# Nanobody substitutions against a DUF2442 domain-containing protein

The target is a DUF2442 domain-containing protein from Hyphomicrobiales.

Target sequence: MKRPLHILTAEAVIPGVLKVVWSDGYEGIVDIRGLMKAGPVFKPLQDADYFRSVKVDAFGHSIYWGEEYAEDVDFGCDRLREMAEDQAALLAKAS

Starting nanobody, numbered sequentially: DVQLQASGGGSVQAGGSLRLSCVASQNIFLFDYMGWYRQVPGSQRERVALIEGDYTYYAGSVEGRFTISRDNAKNSIYLQMNNLKPEDSAVYYCRANDIISYWGQGTQVTVSS

Backbone model:
């Protein structure tokens, strides 16, 4: 049976910007700099070293920072993919 | 504001069954995923079961014994726990996530041998 879409890798390119690779081979850029200003829960991500410590959950279900299953920011696989595709589409239209 | 209410815990003998319920204050189809987690004092919280769309995932220690389900009309998820073992004793928490994690207050499950 084919496993559903999941994240293979996630890494910081610059502070607030991620490169993500999904199990279907798609590679995308996800810019969260706007979210990093949205409220107190996102403030720790403004530290570049902390942002670089991004992790992929053991099953590729989400990315997170800090301890897994703590009260912290956690982006799900499908949410990240939607963001990557939406942001890529906006850039394509602007060019 | 999102609120989650977990219930259904209690005491049972090993081999018994319990069903946990978690009711959300908003439509649960709006979350990216929901799940059940458990924690014993002094240990990290561990994922027990997760539901995302039509997919479910289980910790190896509970697979085949526990079943997570969702009822969108009741804004609820459930955890059916069968063949309970003493090592399943913990406080069980429900979680919902849409970038930010929301946690319910725990419900105690105690399994005696």

Nothing here was measured; all structures and effects on binding are model predictions.

## L50I, I100Y and S101Y

Looking at L50I, I100Y and S101Y together, the predicted verdict is unfavorable. In the starting binder, CDR2 Leu50 rests on target His61, while in CDR3, Ile100 meets target Val41 and Phe42 and Ser101 grazes target Asp72 and Asp74. Neighboring tyrosines may crowd this surface, but the mutant has no reliable placement to inspect.

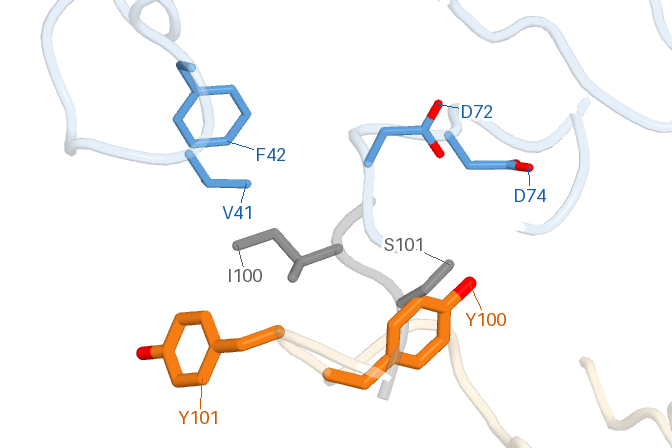
S101Y and I100Y overlaid on the parent's pose near target Val41, Phe42, Asp72 and Asp74, with old side chains gray, new ones orange and target residues blue. These views use one predicted model apiece and draw its polar contacts as dashes; only those that persist from model to model count as bonds in the text.

## Y55W and I100L

The Y55W, I100L mutant is predicted to bind more weakly than the parent sequence, the best design so far. CDR2 Tyr55 lies against target Pro4, and Ile100 against the target's hydrophobic Val41 and Phe42. Both substitutions are conservative, yet the modelled complex becomes uncertain, and the contacts offer no explanation.

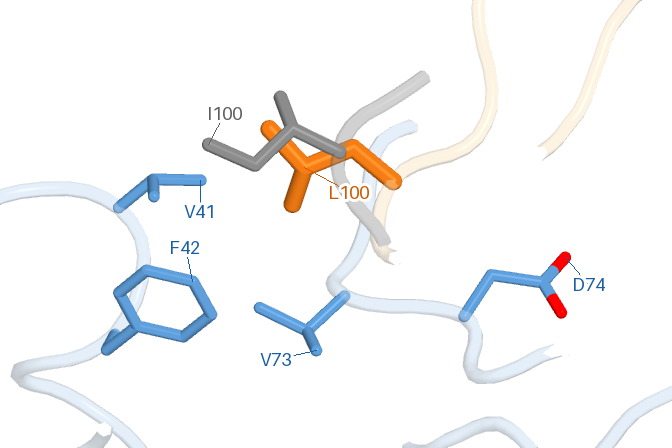
I100L near target Val41, Phe42, Val73 and Asp74.

## L50Q, Y55F and I100A

With L50Q, Y55F and I100A, predicted affinity falls sharply. Glutamine puts a polar group beside target His61, phenylalanine drops the hydroxyl near target Pro4, and alanine offers little to target Val41 and Phe42. Lost hydrophobic contact is a plausible cause, though no dependable complex emerges.

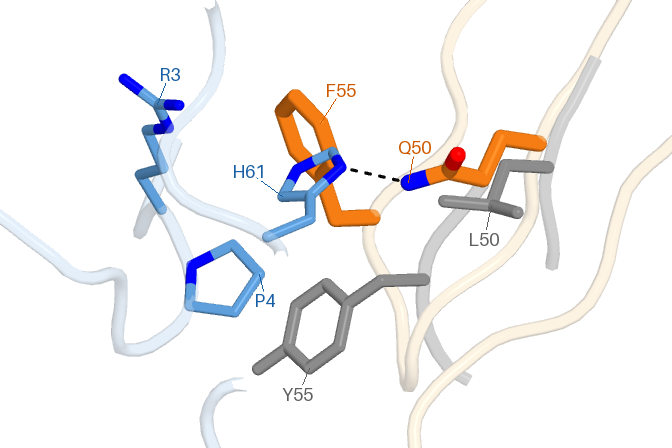
Y55F and L50Q near target Arg3, Pro4 and His61.

## Y55P, I99W and I100L

For Y55P, I99W and I100L, the computed verdict is strongly unfavorable. CDR3 Ile99 nestles against target Phe42, Phe75 and Arg79, and its backbone hydrogen-bonds to that of target Asp74. Tryptophan may be too large there, while proline removes the ring lying on target Pro4. The binder's position is unresolved, so neither idea can be checked.

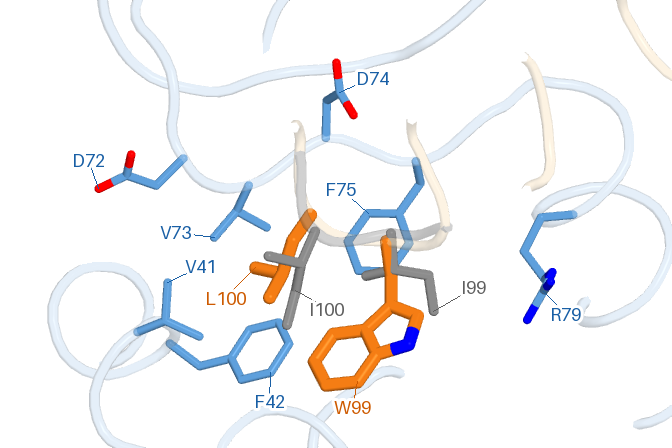
I99W and I100L near target Val41, Phe42, Asp74, Phe75 and Arg79.

## D32Y

The D32Y mutant is expected to bind less tightly than the parent sequence. CDR1 Asp32 leans on target Arg79 and forms a salt bridge with it. Tyrosine gives up that charge and adds bulk, and the model no longer settles on a complex. A small acidic side chain seems to matter here.

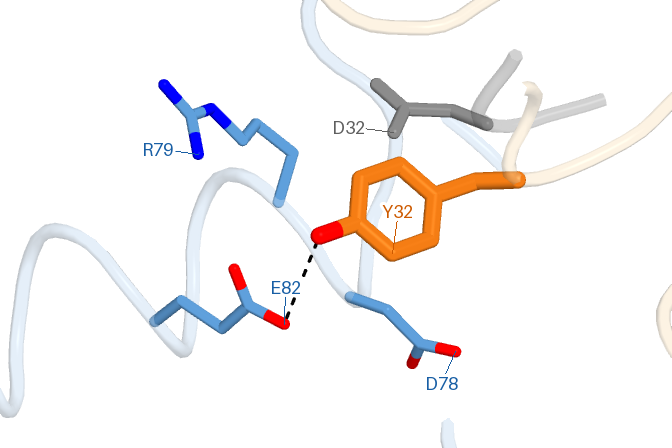
D32Y near target Asp78, Arg79 and Glu82.

## F29S, M34L and Y57D

Combining F29S, M34L and Y57D lowers predicted affinity. CDR1 Phe29 and Met34 make no lasting target contact, and CDR2 Tyr57 only brushes target Pro4. The mutant cannot be placed with confidence. Such sparse contacts explain little; the substitutions may instead disturb the nanobody's own loops.

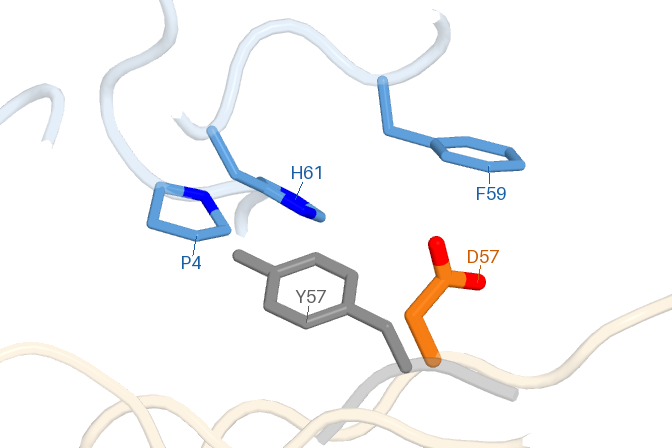
Y57D near target Pro4, Phe59 and His61.

## Y55W and Y57W

Looking at Y55W with Y57W, the predicted verdict is favorable. Trp55 keeps the contact with target Pro4 and extends to Arg3, while Trp57 trades a glancing touch on Pro4 for packing against target Phe59. Binder Asp32 also gains contact with target Gly76 and hydrogen bonds to the backbone of Cys77 and Asp78, though binder Leu50 leaves target His61.

The broader rings probably cover this surface better. Since Y55W lost ground alongside I100L, the credit stays with the pair. This mutant becomes the parent sequence.

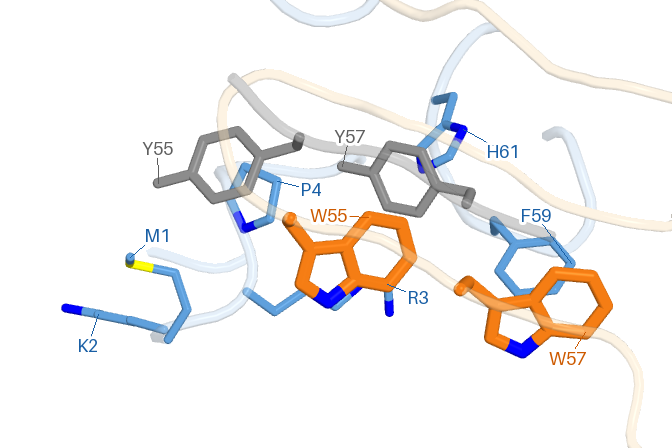
Y55W and Y57W near target Arg3, Pro4, Phe59 and His61.

## I99A

The I99A mutant is predicted to bind far more weakly than the parent sequence. Binder Ile99 sits against target Phe42, Phe75 and Arg79, now pairing its backbone with both Asp74 and Phe75. Alanine could still make those hydrogen bonds, yet no convincing complex forms, which suggests that the hydrophobic side chain is an anchor.

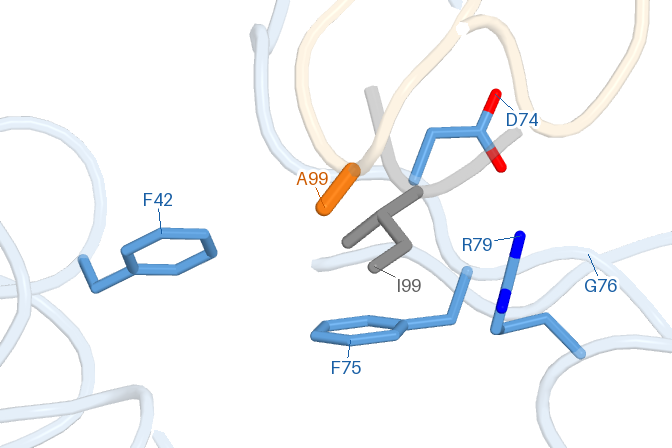
I99A near target Phe42, Asp74, Phe75 and Arg79.

## L30R and D32F

With L30R and D32F, computed affinity goes down. Neither leucine nor arginine at CDR1 position 30 engages the target steadily. Phe32 touches target His61, Cys77 and Asp78, but cannot reproduce the aspartate's hydrogen bonds to the target backbone. Those bonds apparently outweigh the relief of removing a negative charge beside target Asp78.

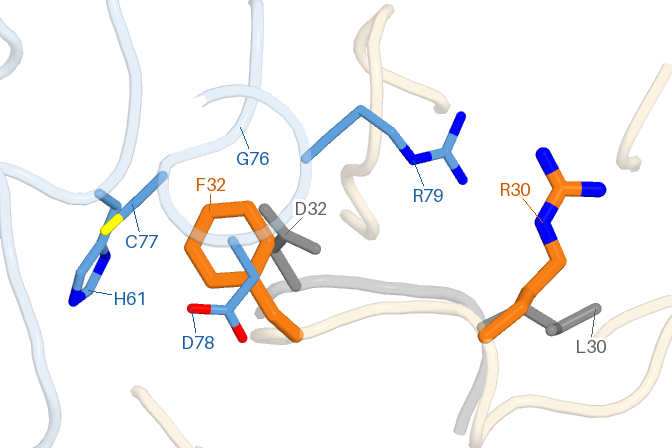
D32F and L30R near target His61, Cys77, Asp78 and Arg79.

## L30R, I100L and S101G

For L30R, I100L and S101G, the modelled verdict is favorable. Arg30 now hydrogen-bonds to target Arg79 through its backbone, so its charge need not be what helps. Where Ile100 touches target Val41 and Asp72 in the parent, Leu100 also reaches Phe42 and Val73. Gly101 gives up serine's hydrogen bond and packing with target Asp74 but keeps the backbone bond to Asp72, and binder Asp98 gains contact with target Arg79.

Glycine may let the loop seat leucine more fully. L30R and I100L have each appeared in poorer mutants, so context seems important and no substitution can be credited alone. All three join the parent sequence.

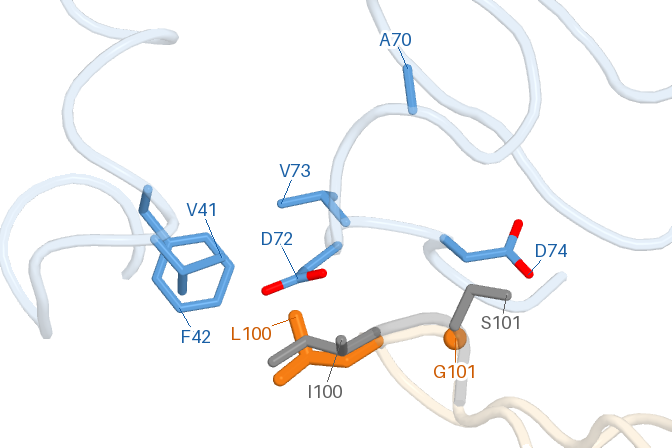
I100L and S101G near target Val41, Phe42, Asp72, Val73 and Asp74.

## D32Y and G101L

The D32Y, G101L mutant is expected to bind much more weakly than the parent sequence. Tyr32 merely rests on target Asp78, losing the Arg79 salt bridge and the bonds to the target backbone. Leu101 adds contact with target Tyr69 and Asp74, but hydrogen bonds disappear from binder Tyr33 to target Asp74, Glu52 to target His61, and Ile99 to target Phe75. The added bulk may shift several loops.

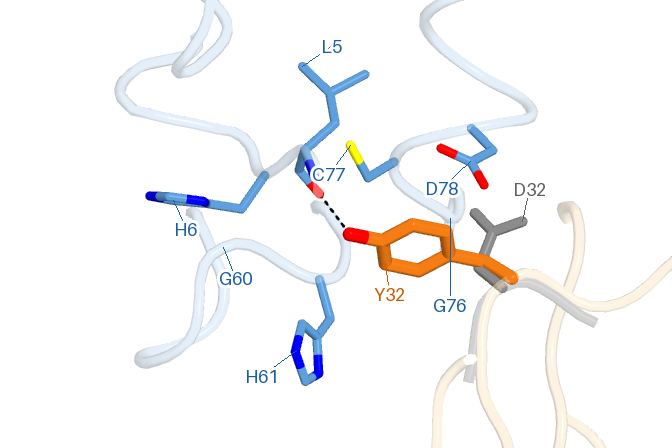
D32Y near target His61, Gly76, Cys77 and Asp78.

## E52V

E52V raises predicted affinity. CDR2 Glu52 touches target Pro4 and hydrogen-bonds to His61, but also holds a negative charge near target Asp78. Valine packs against both Pro4 and His61, and binder Asp32 gains packing on target Arg79. Removing the repulsion and adding nonpolar contact probably more than repays the lost hydrogen bond. Val52 is carried forward in the parent sequence.

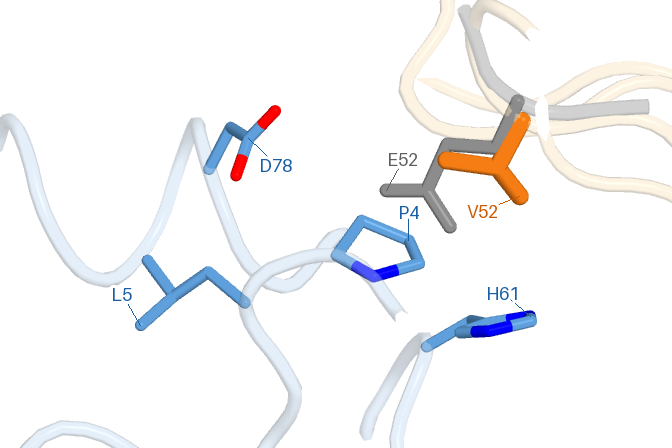
E52V near target Pro4, His61 and Asp78.

## Y33W and I99K

Looking at Y33W with I99K, the predicted verdict is strongly unfavorable. Tryptophan removes the CDR1 hydroxyl that hydrogen-bonds to target Asp74. Lysine brings a positive charge to target Phe42 and Phe75, close to the positive Arg79. Either could be costly, and the model finds no trustworthy arrangement to distinguish them.

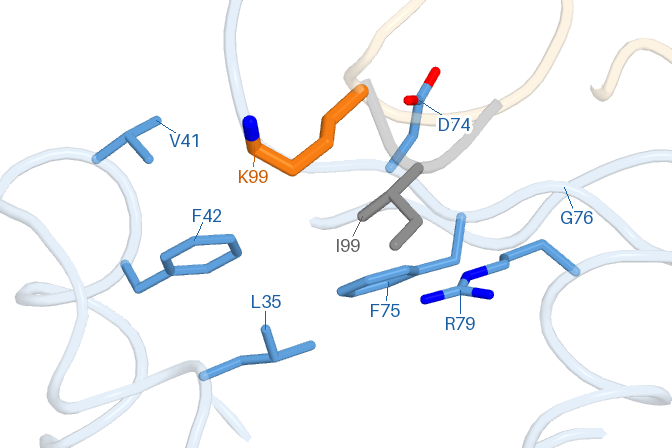
I99K near target Phe42, Phe75 and Arg79.

## D32E, Y33L and L50Y

The D32E, Y33L, L50Y mutant is computed to bind more weakly than the parent sequence. Glu32 keeps the bonds to the backbone of target Cys77 and Asp78 but loses Arg79, so charge alone seems insufficient. Leu33 exchanges the hydrogen bond to target Asp74 for contact with His61. Tyr50 also moves to His61, hydrogen-bonding there and leaving target Phe59, where Leu50 now sits in the parent. Binder Trp55 loses target His61, and framework Tyr37 loses its bond to target Tyr69.

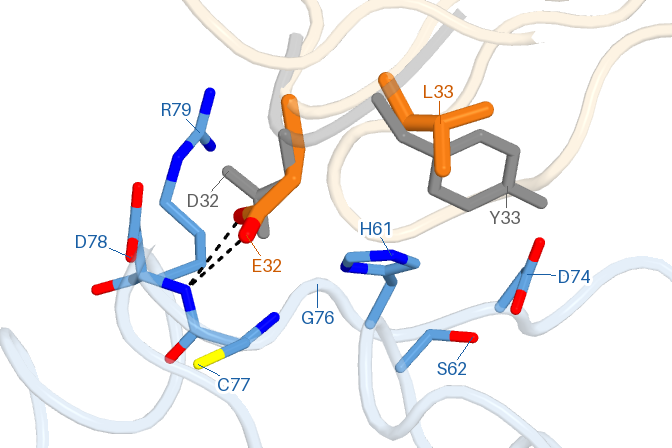
D32E and Y33L near target His61, Asp74, Cys77, Asp78 and Arg79.

## D54H, I99H and L100R

With D54H, I99H and L100R, predicted affinity drops steeply. In CDR2, His54 touches target Met1 just as aspartate does. His99 stays on target Phe42 and Phe75 but loses Arg79 and the backbone bond to Phe75, while Arg100 retains only target Val41. Polar side chains at the CDR3 tip probably suit this hydrophobic patch poorly.

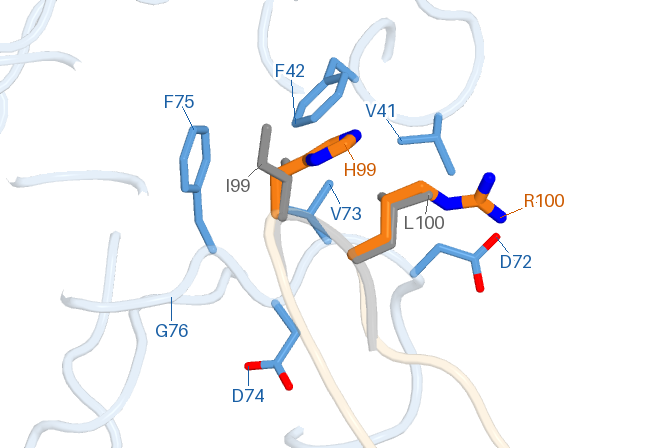
I99H and L100R near target Val41, Phe42, Asp74 and Phe75.

## N97Q

For N97Q, the computed verdict is strongly unfavorable. CDR3 Asn97 lies against target Asp74 and hydrogen-bonds to its backbone. Glutamine carries the same amide one methylene farther out, and the complex becomes poorly defined. The site appears to demand a precise side-chain length.

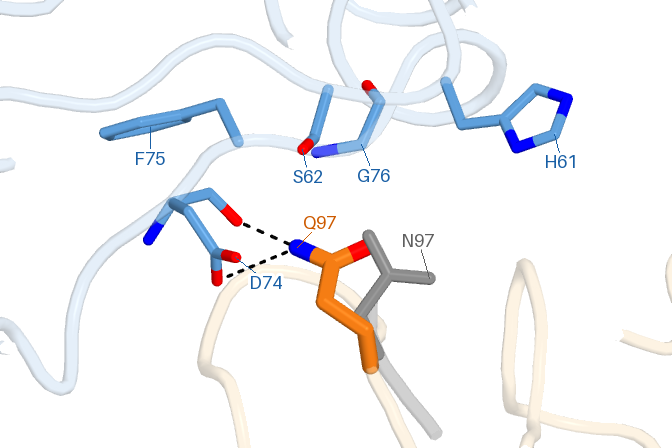
N97Q near target Asp74, Phe75 and Gly76.

## G101N

The G101N mutant is predicted to bind far less tightly than the parent sequence. Asn101 keeps the backbone bond to target Asp72 and adds packing on Asp72 and Asp74. Around it, contacts shift: binder Asn97 swaps packing on target Asp74 for a hydrogen bond, Ile99 reaches target Leu35 but loses its backbone bond to Phe75, and Tyr37 loses its bond to target Tyr69. The side chain may nudge CDR3 out of place despite the added contact.

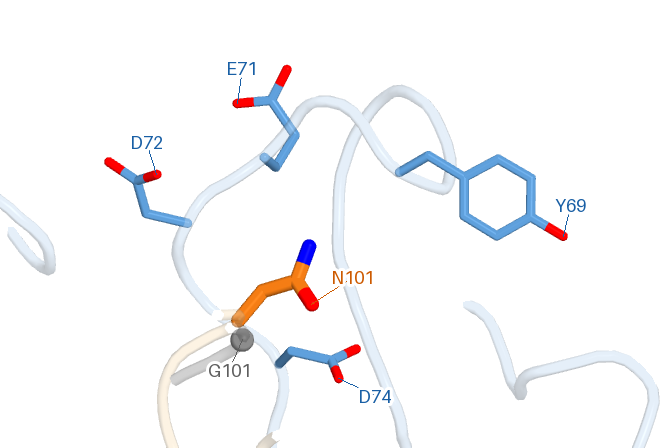
G101N near target Tyr69, Asp72 and Asp74.

## R95D, L100K and G101H

Together, R95D, L100K and G101H send predicted affinity sharply down. CDR3 Arg95 rests on target Tyr69 and forms a salt bridge with Asp74, which aspartate would repel. Lysine puts charge on the target's Val41 and Phe42 patch, and histidine adds bulk near target Asp72. With no credible complex, their contributions cannot be separated.

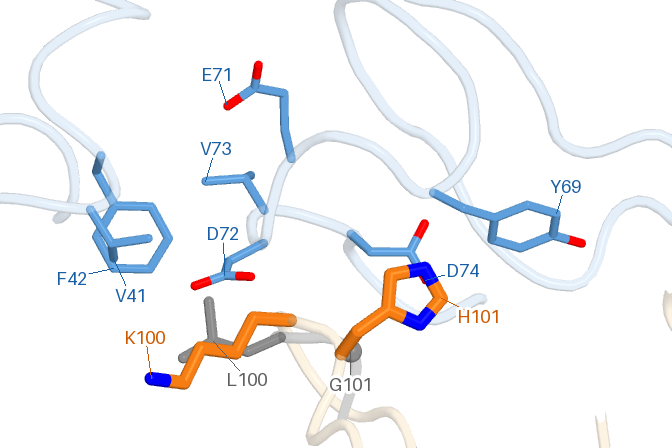
L100K and G101H near target Val41, Phe42, Asp72 and Asp74.

## G101P

Looking at G101P, the predicted verdict is unfavorable. Proline has no amide hydrogen, and the backbone bond to target Asp72 gives way to packing on Glu71, Val73 and Asp74. Binder Arg95 gains a salt bridge to target Glu71 but leaves Tyr69, Tyr37 loses its bond to Tyr69, and Ile99 slips off target Arg79. Again a side chain seems to displace the loop, though the contacts do not explain why proline costs less than asparagine.

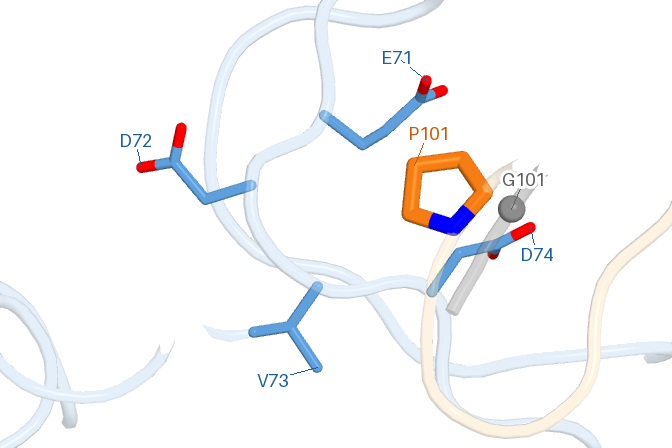
G101P near target Glu71, Asp72, Val73 and Asp74.

## The resulting design and what the target favors

The best design carries L30R, E52V, Y55W, Y57W, I100L and S101G. It is predicted to bind far better than the starting nanobody, with a confidently modelled interface.

Final sequence: DVQLQASGGGSVQAGGSLRLSCVASQNIFRFDYMGWYRQVPGSQRERVALIVGDWTWYAGSVEGRFTISRDNAKNSIYLQMNNLKPEDSAVYYCRANDILGYWGQGTQVTVSS

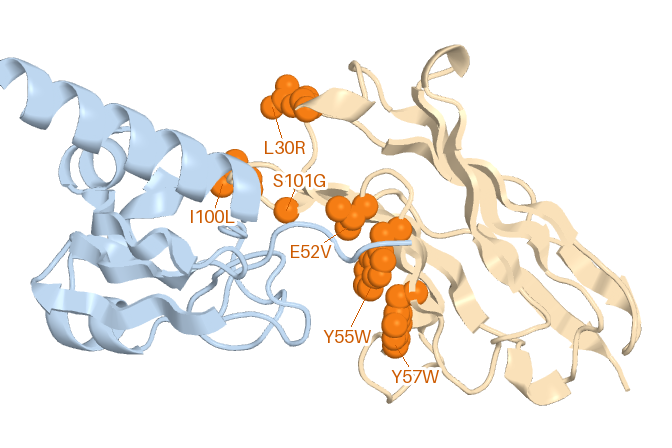
The final complex, with the target pale blue, the binder pale orange and side chains that differ from the start as orange spheres.

The predictions favor a CDR3 that pairs its backbone with the target between Asp72 and Gly76. Binder Ile99 and Leu100 supply branched hydrophobic side chains for target Val41, Phe42 and Phe75, and glycine is preferred at binder position 101. Target Asp74 is met by binder Arg95, Tyr33 and Asn97, the last apparently needing its exact length. Binder Asp32 provides a short carboxylate for target Arg79 and the neighboring backbone.

In CDR2, the predictions favor a small nonpolar residue at 52, against target Pro4 and His61, and tryptophans together at 55 and 57, covering target Arg3, Pro4 and Phe59. Framework Tyr37, Arg47 and Trp103 surround target Tyr69, and Arg47 forms salt bridges with target Asp57 and Glu68, although these binder positions were never varied.

The models argue against shrinking binder Ile99, lengthening Asn97, and placing an aromatic ring at 32, an acid at 52 or bulk at 101. Polar or charged residues at 99 and 100 also look unsuitable, though they were tried only alongside other substitutions.